A minibinder for a Marinimicrobia DUF4440 protein

Our target was a DUF4440 domain-containing protein from a Marinimicrobia bacterium. The site had two parts: an extended, largely hydrophobic strand at the N-terminus, and a patch of sheet formed by later strands.

Target sequence: MKKMTFAIILSLLGMMLNAQTFSKAEQKVIDAVSEYWSLSNKDKKAWKNTFHESYRGWNKNNEALSNKSMVSKWIDYNFGKDEVLFWNINPIGVQLYDDIAIVHYYYMTITKDRENGKSTTSNGRWTDILMNVKGSWKIVSDHGGKKESKSQE

The starting minibinder, 89 residues long: MEEELEVRYGKLIIKMKMRMDERDGDSAQITITVEPEWEDDDIDEEELFELFQELFKKLKKFFEKHPGLPPELLYDVFAEIADRILRGL

Co-folded model of the target and the binder:
């Protein structure tokens, strides 16, 4: 039997109360974004299929836009390399325009490299733009990425 | 104000005690004590995933009962909890 004990202490100044509620239509789009995150180690083909054929995206750490061919190759290379220990998204806004939707959200993942056992946390922000194609919401664009590290002082 | 919880998946048990002390009308101190307990080193991926999802859900629910945290702060807190658990395993 192995045990450990630790504590985390937070001091909060100015407490905020703000509950976000989303309509059924908005929640369906949020569910489509969540599906992308849930597929990363479950189904490579379904994961690629969350992207629309016309996809153009921009990770804030890259100088150039990506397209579906590029993200598909990234998926081919990365699928199965990590254990996914945790993921979550926290939407802060949804905009609906007939067959187009925009979702702004925070994300977090915890993964463990299967080869060397190192754990990595990643959290940050994304804005996704999705298009409804025959009842299925597909990602046509996004912008965001991992938040900037704490300043180096 | 204080809440305790226990999450168990297989051989891994995590007890978490969360206390909030209000300092004045709009400030607070939160103490989160985490006590992971496990047998053997054989904790599989699915058990960790389910445990971390449940632990996060309960942590989030605690903060939603009392002034909500910004999403990034909640993630930072959980990341530290998870990192310390993983390093101890």
């Amino acid at each position: 039997m192995k045990k450990m004990t630790f504590a985390i202490i937070l001091s909060l100044l100015g407490m905020m109360l703000n509950a976000q509620t989303f309509s059924k239509a908005e929640q369906k789009v949020i569910d489509a974004v969540s599906e992308y995150w849930s597929l990363s180690n479950k189904d490579k083909k379904a994961w690629k299929n969350t992207f629309h054929e016309s996809y153009r995206g921009w990770n804030k750490n890259n100088e150039a836009l990506s397209n579906k061919s590029m993200v598909s190759k990234w998926i081919d290379y990365n699928f199965g390399k990590d254990e996914v220990l945790f993921w979550n998204i926290n939407p802060i806004g949804v905009q609906l325009y007939d067959d187009i939707a925009i979702v702004h959200y925070y994300y977090m993942t915890i993964t463990k490299d299967r080869e060397n056992g190192k754990s990595t946390t990643s959290n940050g922000r994304w804005t996704d733009i999705l298009m409804n194609v025959k009842g299925s919401w597909k990602i046509v664009s996004d912008h965001g990425g991992k938040k900037e590290s704490k300043s180096q002082e | 104000m204080e809440e305790e919880l226990e999450v168990r998946y297989g051989k891994l048990i995590i007890k978490m005690k969360m206390r909030m002390d209000e300092r004045d009308g709009d400030s607070a101190q939160i103490t989160i004590t985490v006590e992971p307990e496990w047998e053997d080193d054989d904790i599989d991926e699915e058990e960790l995933f389910e445990l971390f999802q449940e632990l996060f859900k309960k942590l989030k629910k605690f903060f939603e009962k009392h002034p909500g945290l910004p999403p990034e702060l909640l993630y930072d807190v959980f990341a530290e909890i998870a990192d310390r658990i993983l390093r101890g395993l």

The binder's third strand paired, backbone to backbone, with target residues K2 to L12. Its first helix lay along target E83 to N88, and its second reached both the N-terminal strand and the sheet around target Y106 and M108. All structures and binding outcomes here were computed from models of the complex, not measured.

1. We began with L86F, in the second helix, where leucine rested against target L85. This design was far less likely to bind, by the model, and was set aside. The binder could not be placed reliably on the target, so there were no trustworthy contacts to explain the result.

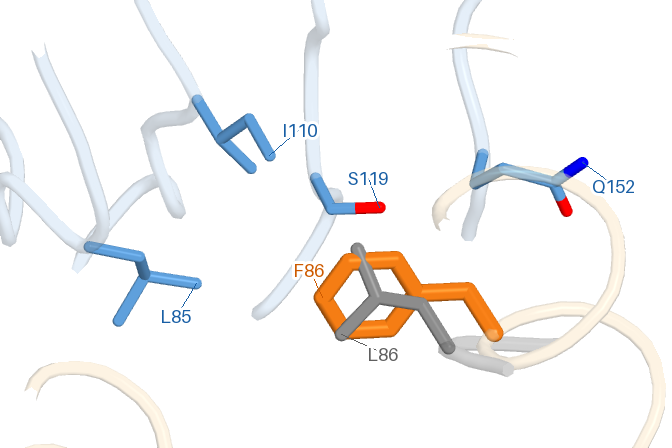
L86F near target L85, I110, S119 and Q152, with the old side chain gray, the new one orange and target residues blue. In every panel, a dashed line is a polar contact in that particular model; some don't hold up in repeat predictions, and the text doesn't count them.

2. Next came A28K with G68A. In the third strand, A28 made a backbone hydrogen bond to target L12 and touched target M15; G68, in a loop, grazed target L17. Predicted affinity was higher, and this became the working design. K28 kept the backbone bond but left target M15, A68 formed a backbone bond to target L17, and binder P67 met target M16. Alanine may have steadied the loop, though neither mutation was tested alone.

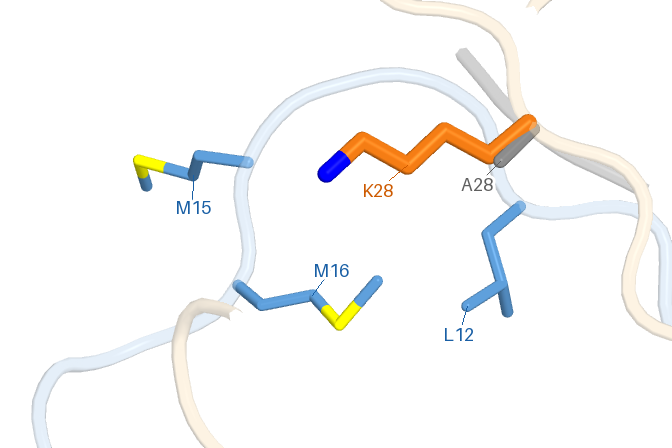
A28K beside target L12, M15 and M16.

3. On this new background we saw L86F again, replacing the leucine that touched target L85. The mutation was predicted to diminish binding and was not kept. The phenylalanine retained that contact and also reached target S119. The added contact did not explain the decline, though a rigid ring may have fitted this spot less well than leucine.

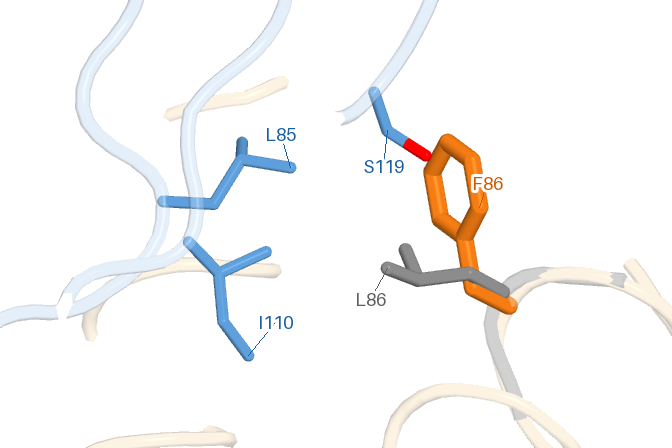
L86F with target L85, I110 and S119.

4. This design combined I30L and Y75W. I30 paired with the backbone of target L10, while Y75 hydrogen-bonded to target N88 and N90 and lay against target Y106, Y107 and M108. Predicted affinity was much lower than for the working design. L30 kept its pairing. W75 touched more of the sheet and still bonded to target N88, but lost the bonds to the target backbone. Losing the tyrosine hydroxyl was a plausible cause, although I30L could have contributed.

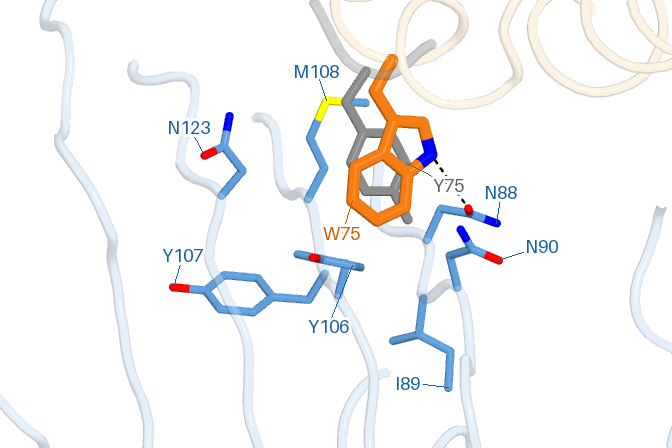
Y75W among target N88, I89, N90, Y106, Y107, M108 and N123.

5. T33E and R84E came together. T33 brushed target T5, F6 and A7, and R84 leaned on target F6. The result was expected to be a weaker binder. Both glutamates stayed near that ring, but binder I85 lost its contact with it. Two new carboxylates may have been poor company for a hydrophobic stretch of the target, though their separate effects were unknown.

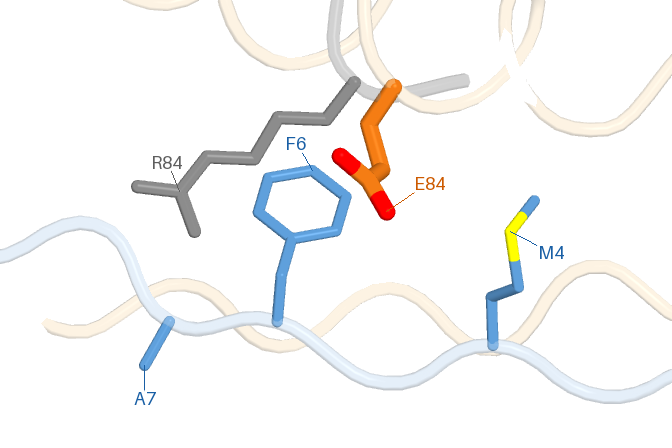
R84E beside target M4, F6 and A7.

6. Then we had E37S with A79L. E37 touched target M1 and K3, and A79 only skimmed target M108 and T121. The pair was predicted to be strongly deleterious. S37 kept only target K3, while L79 pressed against target M108, I110, T121 and N123; binder E35 and W38 each lost a contact along the paired strand. Perhaps leucine crowded the sheet, or serine loosened the strand's end. Notice that more contact at one position did not guarantee a better design.

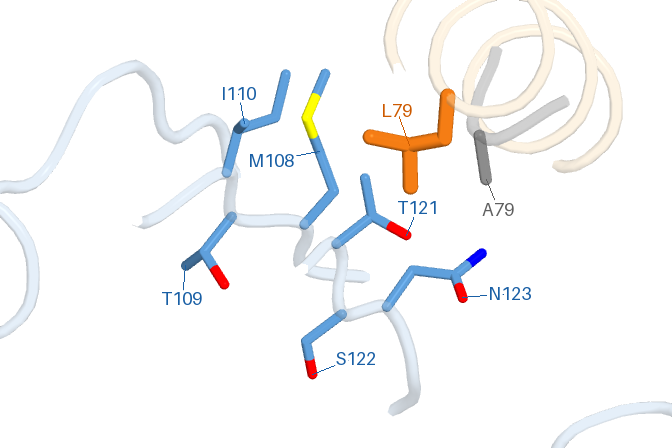
A79L facing target M108, T109, I110, T121, S122 and N123.

7. The next mutations were V34E and E45R. V34 met target F6 through both backbone and side chain. E45 hydrogen-bonded to target N41, formed a salt bridge with target R114 and sat against the like-charged target E83. The model made this design much less likely to bind. The binder shifted, E34 had no lasting contact, backbone bonds to target L10 and L12 disappeared, and R45 ended up near the positive target K112. A charge in the hydrophobic strand pairing probably hurt, and repulsion at R45 may have added to it.

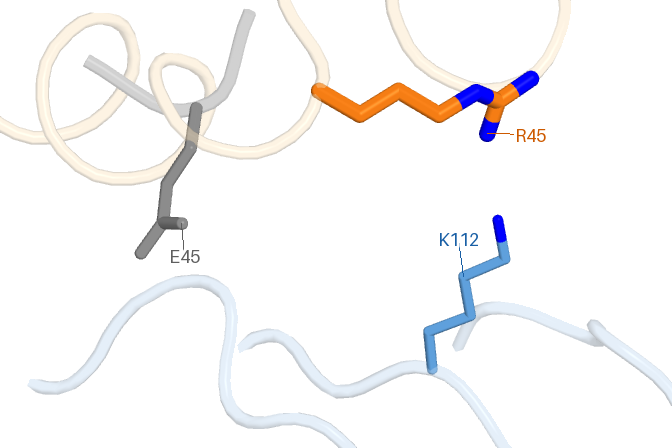
E45R near target K112, with the old binder laid onto the new pose.

8. Here I30G was paired with E45D. I30 bonded to the backbone of target L10, and E45 engaged target N41, E83 and R114. Predicted affinity came out lower. G30 preserved the backbone bond, while D45 stayed by target E83, touched target L85 and switched its salt bridge to target K112. Binder V77 lost contact with target L10. Glycine generally destabilizes strands, which offered one explanation, but this design alone could not separate the mutations.

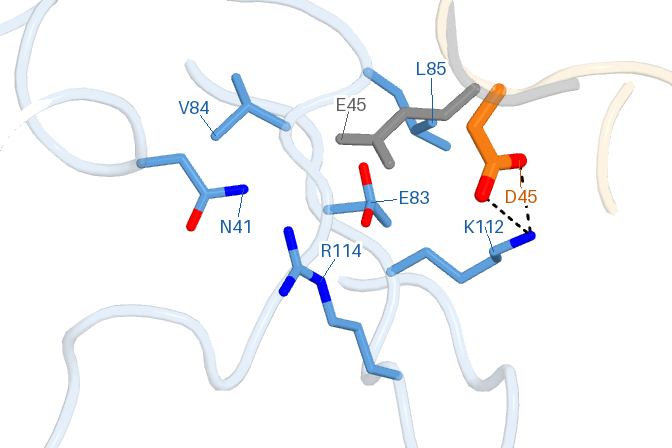
E45D with target N41, E83, V84, L85, K112 and R114.

9. F49S changed a first-helix residue whose ring spanned target V84, L85, F86 and W87. It was predicted to be deleterious. Serine touched only target L85, hydrogen-bonding to its backbone, and binder Q53 lost its bond to target W87. The new polar bond apparently could not repay the loss of a broad hydrophobic surface.

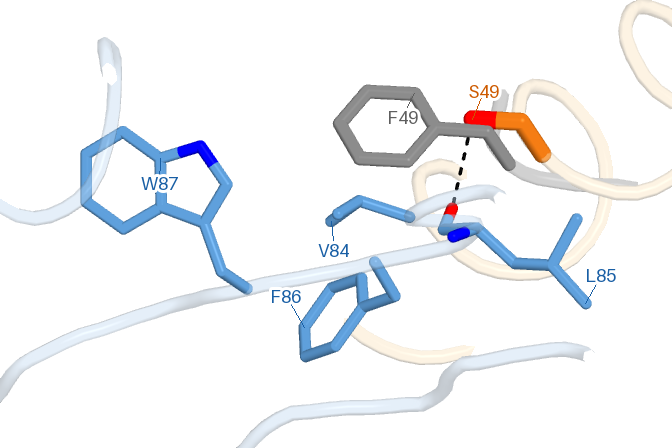
F49S opposite target V84, L85, F86 and W87.

10. F49Y arrived with R84F. F49 covered target V84 to W87, and R84 lay against target F6. Together they were predicted to diminish binding sharply. Y49 reached only target L85 and F86, F84 turned to target K3 and M4, and binder V34 and P36 lost their packing against target F6. Either the added hydroxyl or the new ring could have disturbed the fit.

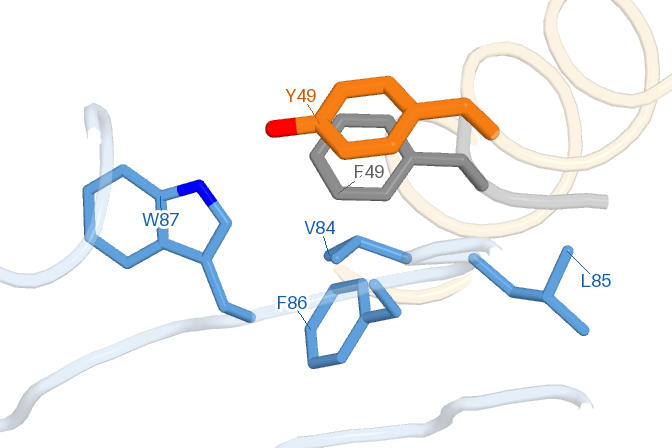
F49Y alongside target V84, L85, F86 and W87.

11. W38R took us to the end of the third strand, where tryptophan paired with the backbone of target K2 and lay across target K2, K3 and M4. This design was expected to be a far weaker binder. Arginine lost all of that and only grazed target M1. The indole had probably anchored the strand's end, and a positive charge would have been unwelcome beside two lysines.

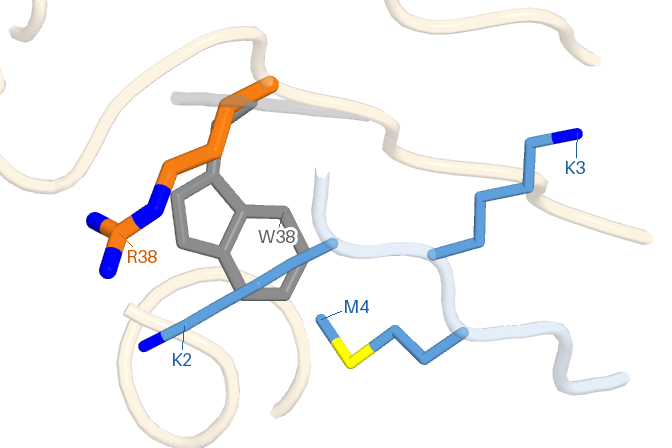
W38R next to target K2, K3 and M4.

12. Now E45D appeared alone, shortening the glutamate that contacted target N41, E83 and R114. It was predicted to boost binding, and joined A28K and G68A in the working design. Aspartate remained close to target E83, but formed a salt bridge with target K112 and touched target L85. The shorter side chain seemed to place its charge more favorably. Looking back, this pointed to I30G as the liability in design 8.

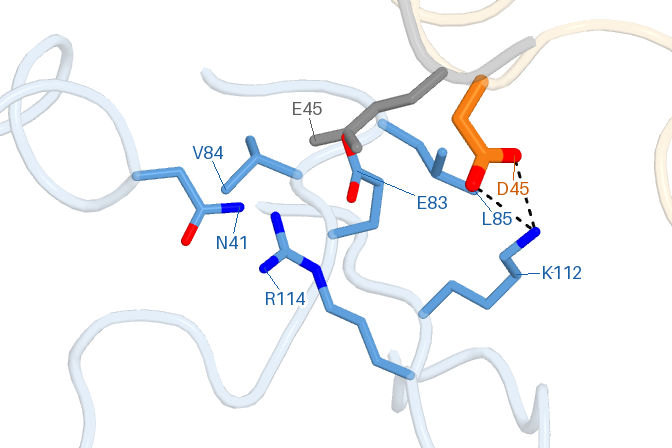
E45D amid target N41, E83, V84, L85, K112 and R114.

13. F56H altered a first-helix ring that sat against target F86 and N88. Compared with the updated working design, predicted affinity was much lower. Histidine kept both neighbors, yet binder F49 lost contact with target V84 and W87. A smaller, more polar ring probably suited target F86 less well and may have unsettled the packing along the helix.

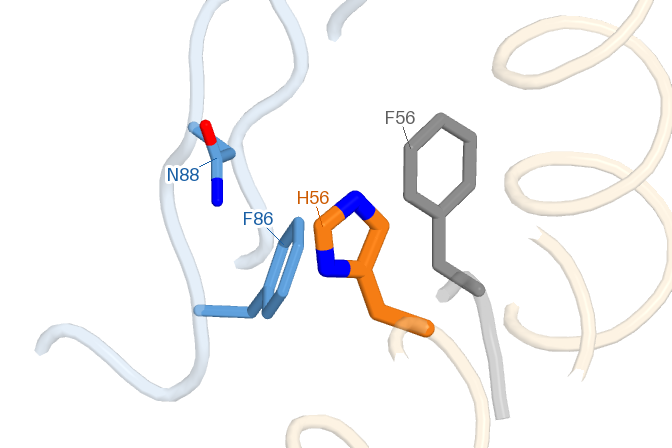
F56H beside target F86 and N88.

14. Q53N and F56H were then combined. Q53 touched target F86 and hydrogen-bonded to the backbone of target W87; F56 met target F86 and N88. By the model, this design was far less likely to bind. H56 retained its neighbors, N53 lost the hydrogen bond, and binder F49 again covered less of the sheet. Since F56H alone had brought a large predicted loss, the part played by Q53N was unclear.

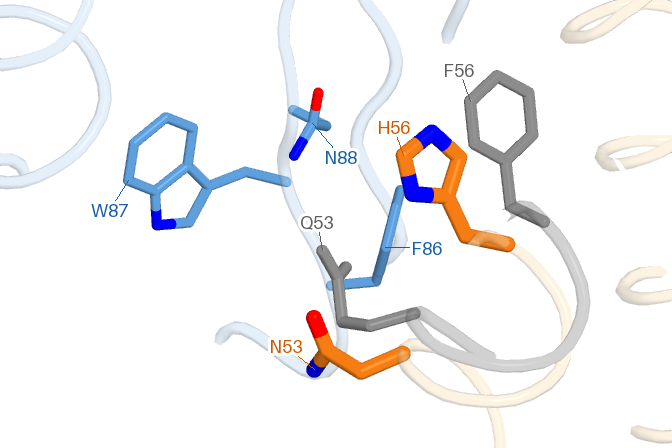
F56H and Q53N with target F86, W87 and N88.

15. Q53N by itself shortened the glutamine that lay on target F86 and bonded to target W87. The mutation was predicted to be highly deleterious. Asparagine still touched target F86, but the bond was gone, and binder F49 lost target V84. The amide was the same, so the likely issue was reach: one methylene fewer left it short of the target backbone.

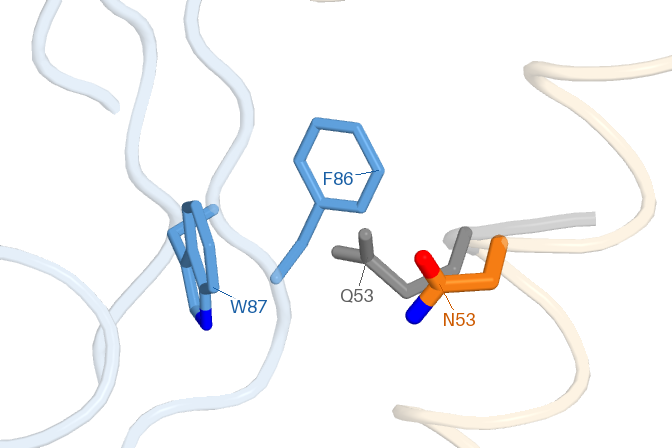
Q53N near target F86 and W87.

16. Another design joined E64R to L86F. E64, in the first helix, had no persistent target contact, and L86 rested on target L85. A much weaker binder was expected. R64 likewise found no stable partner, while F86 touched target L85, I110 and S119. These contacts did not account for the size of the drop. L86F had fared poorly before, and the charge reversal might also have affected the binder itself.

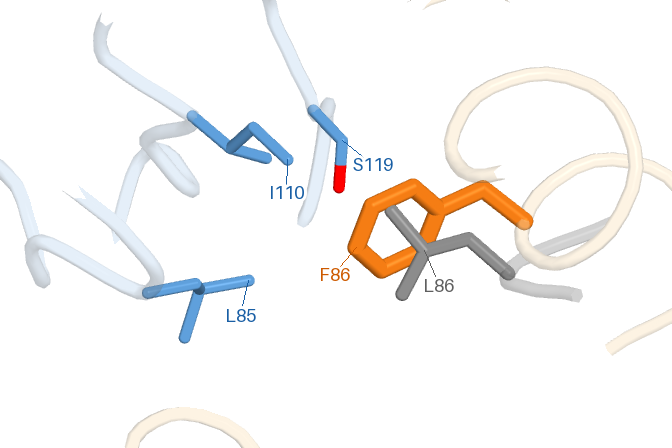
L86F beside target L85, I110 and S119.

17. F49S returned, now alongside D45, replacing the ring that stretched from target V84 to W87. Predicted affinity was again lower, and the working design stood. As before, serine touched target L85 and bonded to its backbone, while binder Q53 lost its bond to target W87. The repeat suggested that the ring both supplied hydrophobic contact and helped position that glutamine.

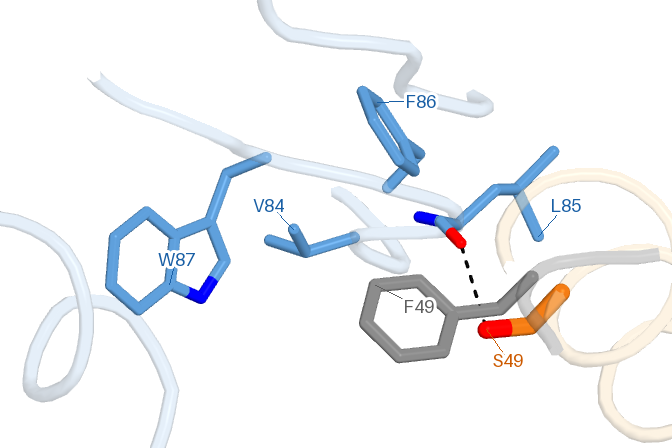
F49S with target V84, L85, F86 and W87.

The best design overall was design 12, carrying A28K, G68A and E45D. Its predicted affinity was higher than that of the start, and its interface was modelled with confidence.

Final sequence: MEEELEVRYGKLIIKMKMRMDERDGDSKQITITVEPEWEDDDIDDEELFELFQELFKKLKKFFEKHPALPPELLYDVFAEIADRILRGL

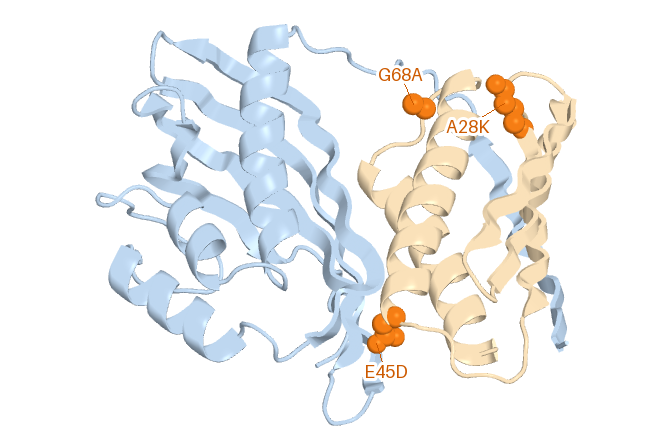
The whole final complex, with the target pale blue, the binder pale orange and side chains that differ from the start as orange spheres.

So what did this target want? Along its N-terminus, the predictions favored an unbroken strand pairing through binder positions 28 to 38, with W38 covering the end and, probably, a hydrophobic V34 against target F6. K28 and A68 were favored as a pair. On the target's sheet, the predictions favored phenylalanine at binder positions 49 and 56, a glutamine at 53 long enough to reach the backbone of target W87, aspartate at 45 near target K112, and leucine at 86. Binder Y75 and its hydrogen bonds also looked important, though it was never changed alone.

The predictions argued against polar replacements for binder F49 and F56, a shorter amide at 53, arginine at 38 and phenylalanine at 86. Less directly, from paired mutations, they warned against glycine or added glutamates within the binder's pairing strand, and against bulkier side chains at its positions 75 and 79.